Biochemist: How does a nanobody grip a mostly helical surface where greasy side chains sit among polar and charged ones? That is the problem on this bacterial TerB family tellurite resistance protein.

Target: MTKDAFKERGKAFEARYFSKLSEEKAKALKNKLQKEHDLEELQNQTGITDTDLLGRLLDHGITAAEITSLTLFPIAYVAWADGKLDAKEKEAIAKACHDFGITKNSATMELMQSWLDHPTDEELFELWTQWMQALLEHMEPDDAKGFGINIKNKTLSVAKASRSFLGLGAAISHTEQEVLNKVQKVLQI

Starting nanobody: DVQLVESGGGVVQPGGSLRLSCVASGYLGGFDFIGWYRQAPGKEREKVAHILFGIGPYYADSAKGRFTISRDESKNTVYLQMNSLRPEDTAAYYCRAKRILRREDYWGQGTLVTVSS

This is the structural model for those sequences.
């Protein structure tokens, strides 16, 4: 009687252990299949065949749904130029983005919010650079120039609007200008 | 494999309005560039408006303040709202969509807009 009770406890423990291990394996397989699907979608959207580049984009949350939003990265990059970004600045930037046509619940606004919540890193700037250089190479020259100027102007407009909203005047800081100069060099303007 | 079908063209009096639609079909994912072009009789095709990478619209000088380009992703549709139409807006209007890095460049068949005076 007591010997059978101990045996049943041992079976219950083993069953729970194997069930937990099976759940972990099932979750790992689901995540792998999802990443493979996301990579294929991003490759189909972009035509990029470099799987290391695609994987790094996904690691930064840039899926096929968000890849076109990556072009707006300079807005966040300039916003973090001074090394800090408080809640009022984030609100002002989000408002400025909404004013030029990014809707509140869009993938673009969600990605922008993500970038504003944490300091942007240099790998994301390098990814944006690679993405942008590829786009500019595949554009007609006049369109490429206009595209670069458009990105610069929106970036500057957001920086100025957020500073004016905060009562800081319209001039951007020296550090913001230095970051903007890096962006302009990538845009070849 | 992407097909673009324009609609909404017609005959309208000066000062009138039309809304053009361009429905995209047979594709996966989104376009990097979506634009409206027009070609008047005897003239070169010219850009009217575009949306590039969600940055927001661009308008040619002739369209600014009168035309609005917009996109409804749930319907794979791009619109051109044309207000305060003038006789010089008479043209065939074409939708264009590109996936730039894939070198995909699609044109619709066009829809005719006539502004009669």
């Amino acid at each position: 009687m007591t010997k059978d009770a101990f045996k049943e406890r041992g079976k219950a423990f083993e069953a729970r252990y194997f069930s937990k291990l099976s759940e972990e394996k099932a979750k790992a397989l689901k995540n792998k299949l999802q990443k493979e699907h996301d990579l294929e979608e991003l490759q189909n959207q972009t035509g990029i065949t470099d799987t290391d580049l695609l994987g790094r984009l996904l690691d930064h949350g840039i899926t096929a749904a968000e890849i076109t939003s990556l072009t707006l990265f300079p807005i966040a990059y300039v916003a973090w130029a001074d090394g800090k970004l408080d809640a009022k600045e984030k609100e002002a930037i989000a408002k400025a983005c909404h004013d030029f046509g990014i809707t509140k619940n869009s993938a673009t606004m969600e990605l922008m919010q993500s970038w504003l919540d944490h300091p942007t890193d240099e790998e994301l700037f390098e990814l944006w650079t690679q993405w942008m250089q590829a786009l500019l190479e595949h554009m007609e020259p006049d369109d490429a120039k206009g595209f670069g100027i458009n990105i610069k102007n929106k970036t500057l407009s957001v920086a100025k609007a957020s500073r004016s909203f905060l009562g800081l005047g319209a001039a951007i800081s020296h550090t913001e200008q230095e970051v903007l100069n890096k962006v302009q060099k990538v845009l070849q303007i | 494999d992407v097909q673009l079908v324009e609609s909404g063209g017609g005959v309208v009096q000066p000062g009138g309005s039309l809304r053009l639609s361009c429905v995209a079909s047979g594709y996966l994912g989104g376009f990097d560039f979506i634009g409206w072009y027009r070609q008047a009789p005897g003239k070169e095709r010219e850009k009217v408006a575009h949306i590039l990478f969600g940055i927001g619209p661009y308008y040619a000088d002739s369209a600014k303040g009168r035309f609005t380009i917009s996109r409804d992703e749930s319907k794979n549709t791009v619109y051109l709202q044309m207000n305060s139409l003038r006789p010089e807006d008479t043209a065939a209007y074409y939708c264009r969509a590109k996936r730039i890095l894939r070198r995909e460049d699609y044109w619709g068949q066009g829809t005719l807009v006539t502004v009669s005076s």

Structural biologist: It has to cover the hydrophobic groups without stranding the polar ones. Every structure and binding outcome here is computed rather than measured. Numbering runs sequentially along each chain, not by an antibody scheme. Initially, the binder's CDR2 loop lies against target Thr68, Thr71 and Phe147, its CDR3 covers Leu135 and His138, and its framework Lys47 forms a salt bridge with Asp143.

Biochemist: What does Gly30→Ser + Ile100→Leu do to the binder?

Structural biologist: Predicted binding is essentially unchanged, so the starting design remains the current lead. In CDR1, Ser30 lacks glycine's backbone hydrogen bond to target Gln45. In CDR3, Leu100 keeps target His138 and Met139 but leaves Leu135. These losses appear tolerable.

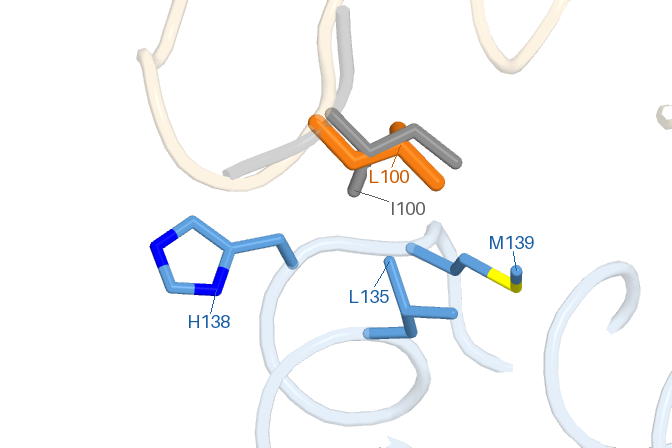
Ile100→Leu beside target Leu135, His138 and Met139; close-ups show old side chains in gray, new ones in orange and target residues in blue. Here and below, any dashes link polar atoms that lie close in one sampled model; only those that persist from model to model count as bonds in the text.

Biochemist: And Asp32→Ser + Leu101→Ser?

Structural biologist: The modelled interaction gets much weaker, with no reliable placement of the binder. Asp32 only grazes the target, whereas Leu101 nestles among target Ile48, Trp131, Ala134, Leu135 and His138. Small, polar serine probably cannot fill that space.

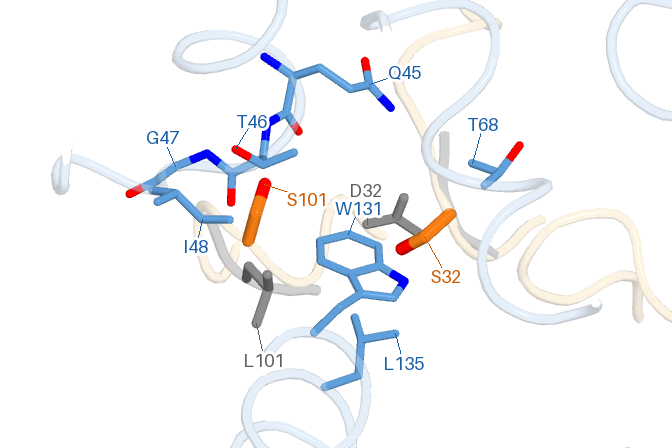
Asp32→Ser + Leu101→Ser laid onto the earlier pose, near target Gln45, Ile48, Thr68, Trp131 and Leu135.

Biochemist: What about Phe53→Tyr + Ile55→Asp in CDR2?

Structural biologist: This candidate badly underperforms in silico and finds no convincing pose. Both original side chains press on target Phe147, and Ile55 also meets Leu72 and Ile151. Burying a hydroxyl or a carboxylate there is likely costly.

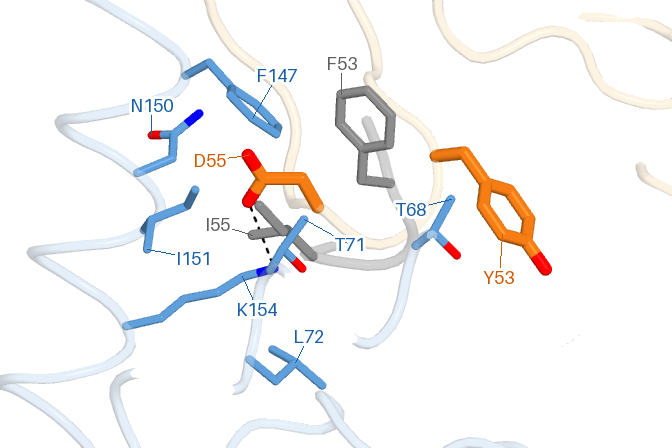
Phe53→Tyr + Ile55→Asp among target Thr68, Thr71, Leu72, Phe147 and Ile151.

Biochemist: How does Ile55→Leu + Arg99→Tyr fare?

Structural biologist: Predicted binding is improved, making this the current lead. Leu55 stays against target Phe147, Asn150 and Lys154, though it gives up Leu72, Ile151 and a backbone hydrogen bond to Lys154. Position 99 only skims the target either way. Binder Phe53 gains target Met139, but Leu101 loses Trp131, so the contacts don't readily explain the gain.

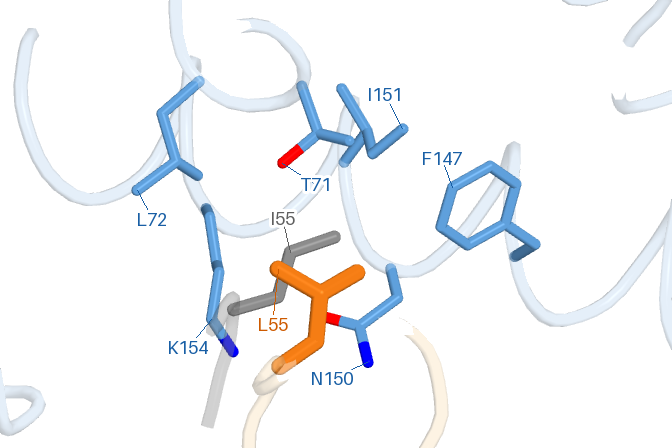
Ile55→Leu near target Leu72, Phe147, Asn150, Ile151 and Lys154.

Biochemist: Suppose we take Leu101→Gln + Arg103→Trp.

Structural biologist: That is computed to be strongly unfavorable, leaving no trustworthy pose. Glutamine brings an amide to where leucine meets target Ala134 and Leu135, while tryptophan replaces an arginine that hydrogen-bonds to target His138. Either could be responsible.

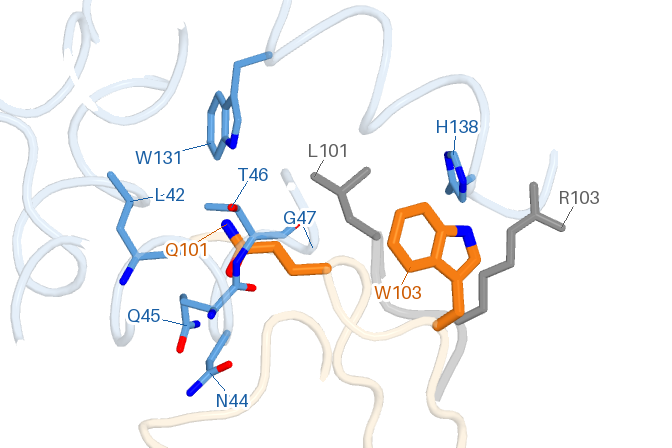
Leu101→Gln + Arg103→Trp laid onto the earlier pose, near target Asn44, Gln45, Trp131 and His138.

Biochemist: What happens with Gly56→Ala + Tyr58→Leu?

Structural biologist: The modelled interaction gets stronger, and both mutations carry forward. Gly56 only brushes the target and Tyr58 has no consistent partner. Now the Ala56 backbone hydrogen-bonds to target Asn150, and Leu58 rests on Gly146 and Asn150. Alanine may steady the loop, while leucine may fit the flat spot a glycine leaves on a helix.

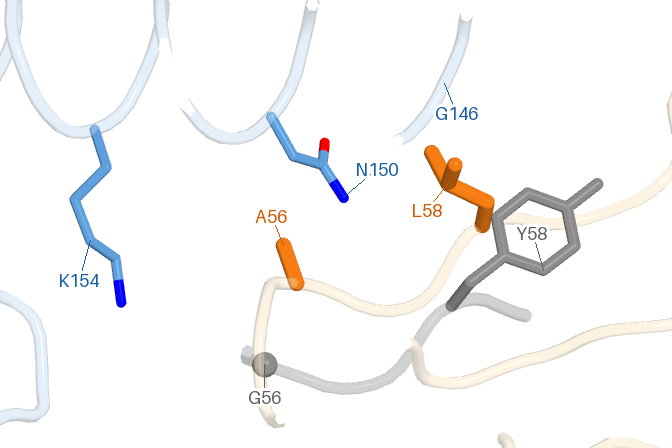
Gly56→Ala + Tyr58→Leu beside target Gly146, Asn150 and Lys154.

Biochemist: And Phe33→Asn + Leu101→Asp?

Structural biologist: Predicted binding is sharply reduced, and the binder's position becomes uncertain. Phe33 hardly reaches target Asp143, though it might support the binder's loops. Asp101 would have to shed water to sit against target Ala134 and Leu135, which seems the likelier problem.

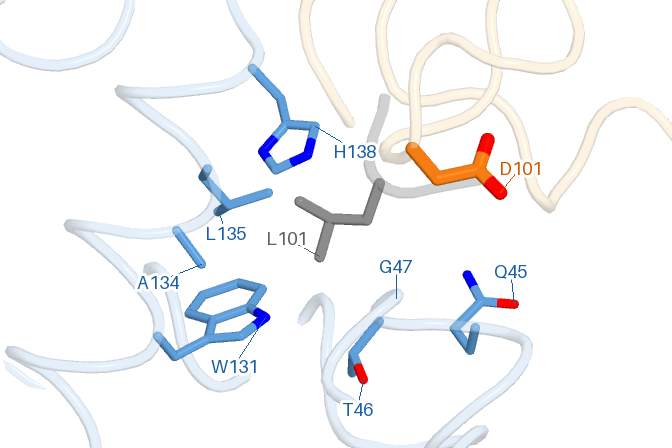
Leu101→Asp laid onto the earlier pose, near target Trp131, Ala134, Leu135 and His138.

Biochemist: Where does Phe53→Leu + Lys98→Arg leave us?

Structural biologist: It outperforms the current lead in silico and replaces it. Leu53 retains target Thr71, Leu135 and Phe147 while releasing Thr68 and Met139, so an aromatic ring seems unnecessary. Arg98 trades lysine's salt bridge with target Asp143 for a hydrogen bond to the His138 backbone, and binder Leu101 gains target Gly47. Neither mutation can take sole credit.

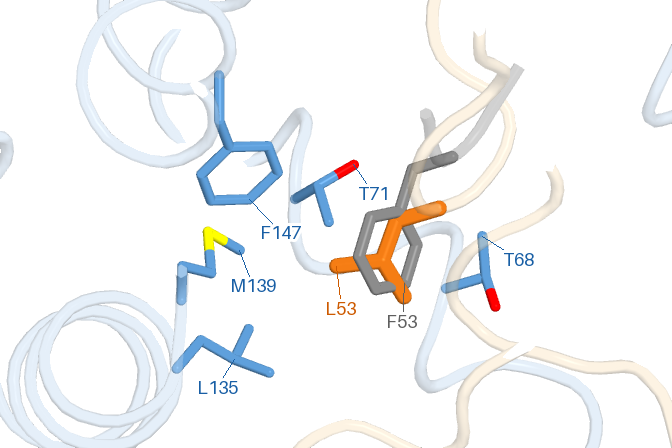
Phe53→Leu among target Thr68, Thr71, Leu135, Met139 and Phe147.

Biochemist: How about Leu52→Ile + Gly54→Asn?

Structural biologist: The pair is computed to be favorable and joins the current lead. Ile52 covers target Met139 and Phe147 just as leucine does. Where glycine scarcely meets target Thr68, Asn54 lies against it and hydrogen-bonds to its backbone and to Thr71. An amide can both donate and accept hydrogen bonds, which plausibly suits this polar spot.

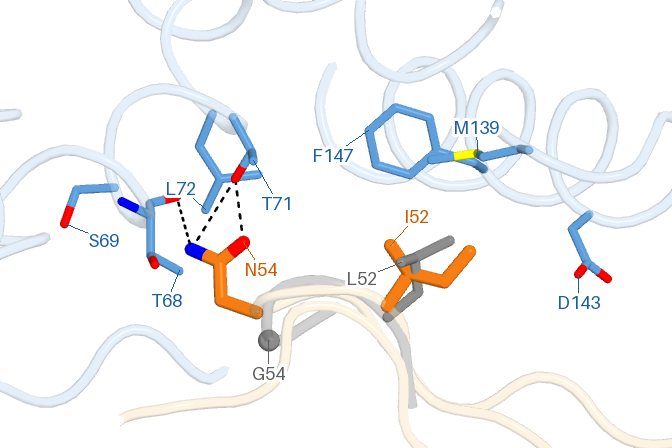
Leu52→Ile + Gly54→Asn near target Thr68, Thr71, Met139 and Phe147.

Biochemist: What comes of Ile52→Pro + Arg96→Leu?

Structural biologist: A much weaker modelled interaction. Pro52 keeps target Phe147 but loses Met139, and Leu96 cannot form arginine's salt bridge with target Glu140. Binder Asn54 also loses its hydrogen bonds, perhaps because proline distorts CDR2.

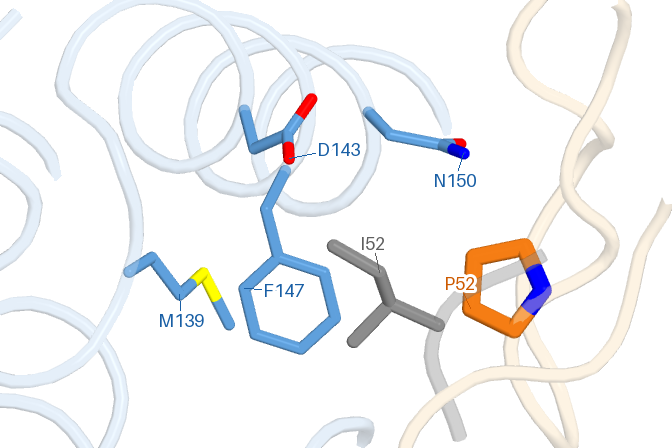
Ile52→Pro near target Met139, Asp143, Phe147 and Asn150.

Biochemist: And Phe33→Met + Arg98→Pro?

Structural biologist: Predicted binding is greatly reduced. Neither new residue keeps a stable target contact, so arginine's bond to the target His138 backbone is gone. The binder shifts, and its Asn54 loses target Thr71. Proline may be reshaping CDR3.

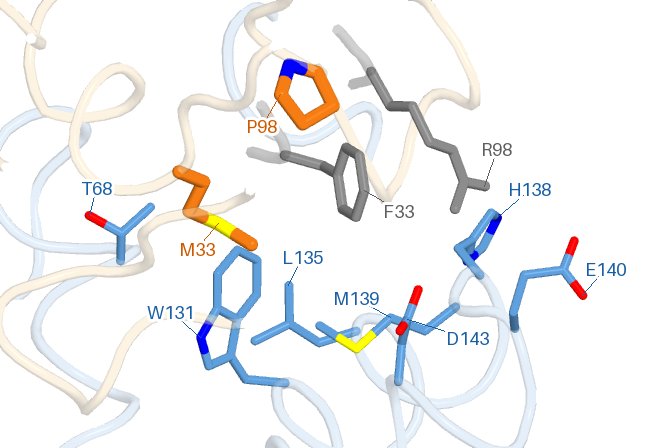
Phe33→Met + Arg98→Pro near target His138, Met139, Glu140 and Asp143.

Biochemist: What about Leu101→Pro + Arg102→Thr?

Structural biologist: In silico it underperforms severely, with no dependable pose. Proline restricts the backbone and lacks leucine's reach toward target Ala134 and Leu135. Threonine is probably too short to reproduce arginine's hydrogen bond to the target Asn44 backbone.

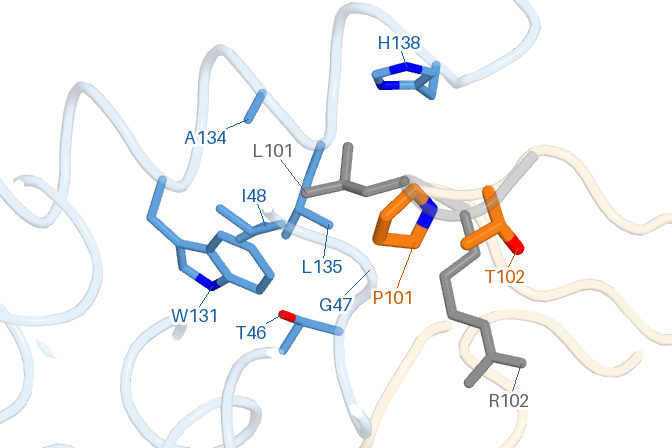
Leu101→Pro + Arg102→Thr near target Gly47, Trp131, Ala134, Leu135 and His138.

Biochemist: How does Leu53→Ile + Ala56→Gly compare?

Structural biologist: It is computed to be highly unfavorable. In the current lead, Leu53 meets target Thr71, Trp131 and Phe147; isoleucine exchanges Trp131 for Thr68 and Leu135. Gly56 loses the backbone hydrogen bond to target Asn150. Altered branching or a looser loop could be the cause, even with hydrophobic contact preserved.

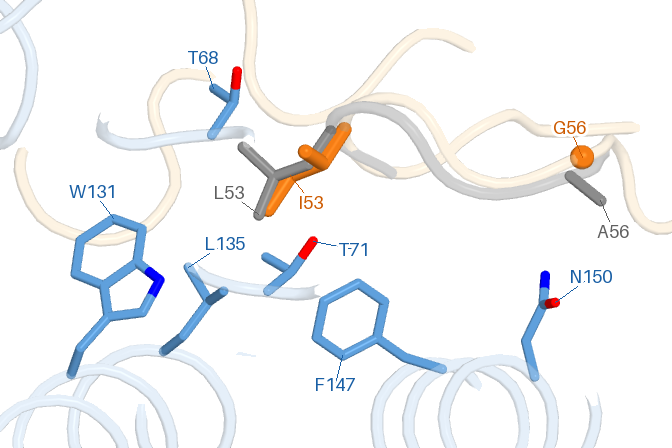
Leu53→Ile + Ala56→Gly near target Thr68, Thr71, Trp131, Phe147 and Asn150.

Biochemist: And Leu53→Asp + Ile100→Leu?

Structural biologist: The modelled interaction gets far weaker, and no credible pose emerges. Asp53 puts a charge where leucine touches target Trp131 and Phe147. It is the main suspect, since Leu100 is tolerated in an earlier candidate.

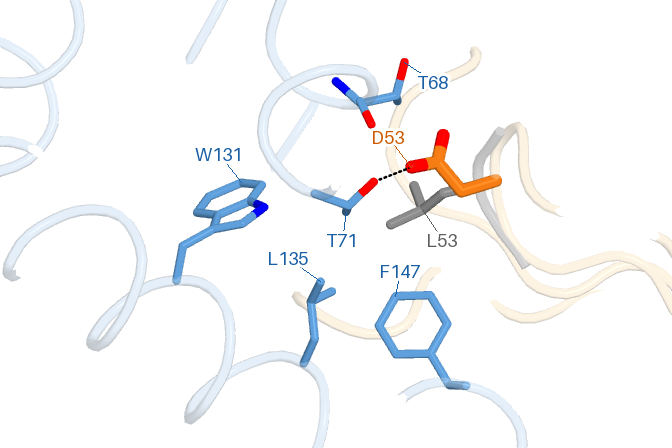
Leu53→Asp among target Thr68, Thr71, Trp131, Leu135 and Phe147.

Biochemist: What does Leu58→Val + Leu101→Arg do?

Structural biologist: Predicted binding drops steeply. The shorter Val58 loses target Gly146 and only grazes Asn150. Arg101 reaches target Thr46, Trp131 and Leu135 but abandons Gly47, Ala134 and His138. Its long chain can pack, yet its charged tip probably fits poorly.

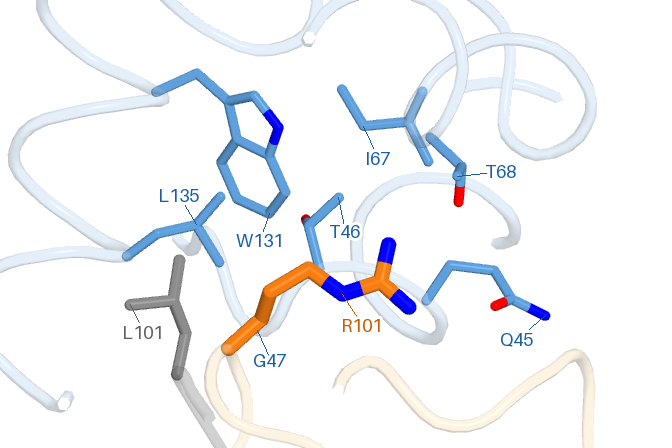
Leu101→Arg near target Thr46, Gly47, Trp131 and Leu135.

Biochemist: What of Asn54→His + Arg103→Ser?

Structural biologist: This candidate underperforms by a wide margin in silico. His54 lacks asparagine's hydrogen bonds to target Thr68 and Thr71, and Ser103 lacks arginine's bond and packing with target His138. Both remain polar, so reach and geometry seem to matter.

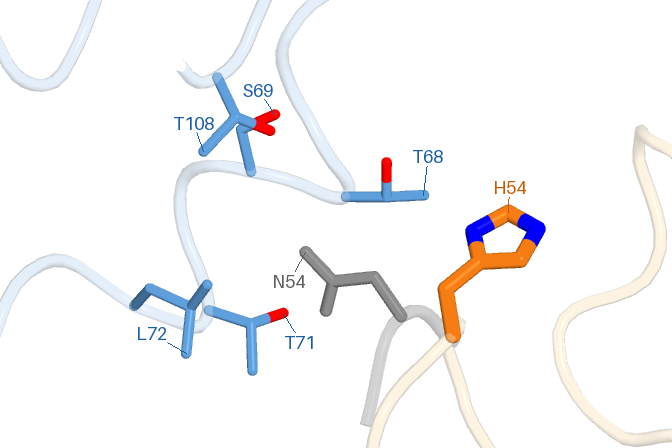
Asn54→His near target Thr68, Ser69, Thr71 and Leu72.

Biochemist: And Phe33→Leu + Asn54→Ser?

Structural biologist: Predicted binding is reduced. Leu33, like phenylalanine, is barely in reach of target Asp143, and binder Ile52 slips off target Met139. Ser54 makes neither of asparagine's hydrogen bonds, again suggesting that the amide fits the target's threonines particularly well.

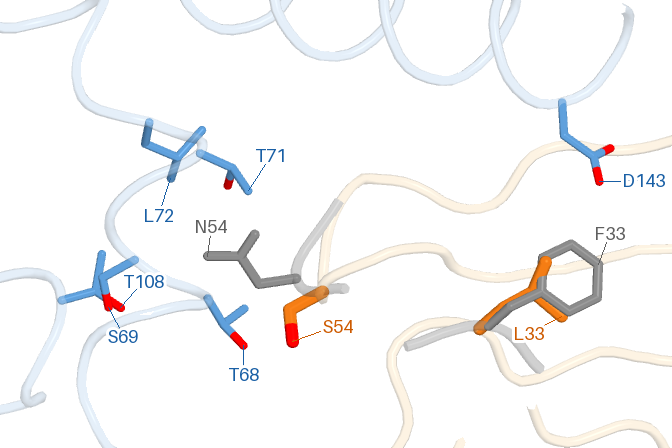
Phe33→Leu + Asn54→Ser near target Thr68, Thr71 and Asp143.

Biochemist: Which design comes out best overall?

Structural biologist: The one carrying Leu52→Ile + Phe53→Leu + Gly54→Asn + Ile55→Leu + Gly56→Ala + Tyr58→Leu + Lys98→Arg + Arg99→Tyr. It far outperforms the start in silico, with a confidently predicted interface.

Final nanobody: DVQLVESGGGVVQPGGSLRLSCVASGYLGGFDFIGWYRQAPGKEREKVAHIILNLAPLYADSAKGRFTISRDESKNTVYLQMNSLRPEDTAAYYCRARYILRREDYWGQGTLVTVSS

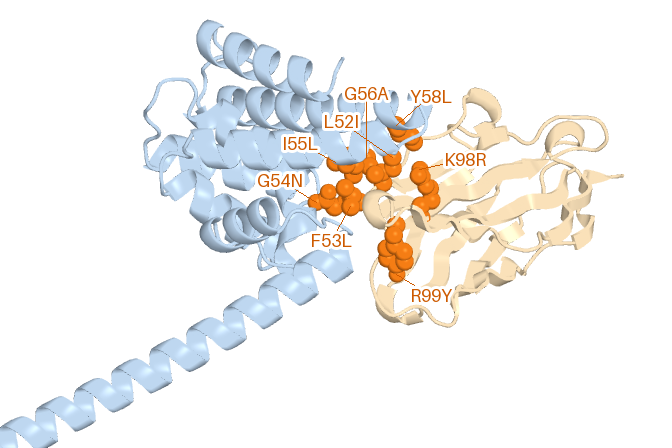
The whole final complex, with the target pale blue, the binder pale orange and side chains that differ from the start as orange spheres.

Biochemist: So what does this target want from a binder?

Structural biologist: The predictions favor aliphatic side chains in both CDR2 and CDR3. Binder Ile52, Leu53 and Leu55 surround target Phe147, Leu58 covers Gly146, and Ile100 and Leu101 cover Leu135 and His138.

Around them, the models favor well-placed polar partners: binder Asn54 for target Thr68 and Thr71, the Ala56 backbone for Asn150, Arg98 and Arg103 for His138, and Arg102 for the Asn44 backbone. Binder Lys47 and Arg96 answer the negative charges of target Asp143 and Glu140.

They disfavor polar or charged replacements at binder positions 53, 55 and 101, proline at 52, 98 or 101, and serine or histidine at 54. Because the mutations come in pairs, each of these single-position preferences remains an inference.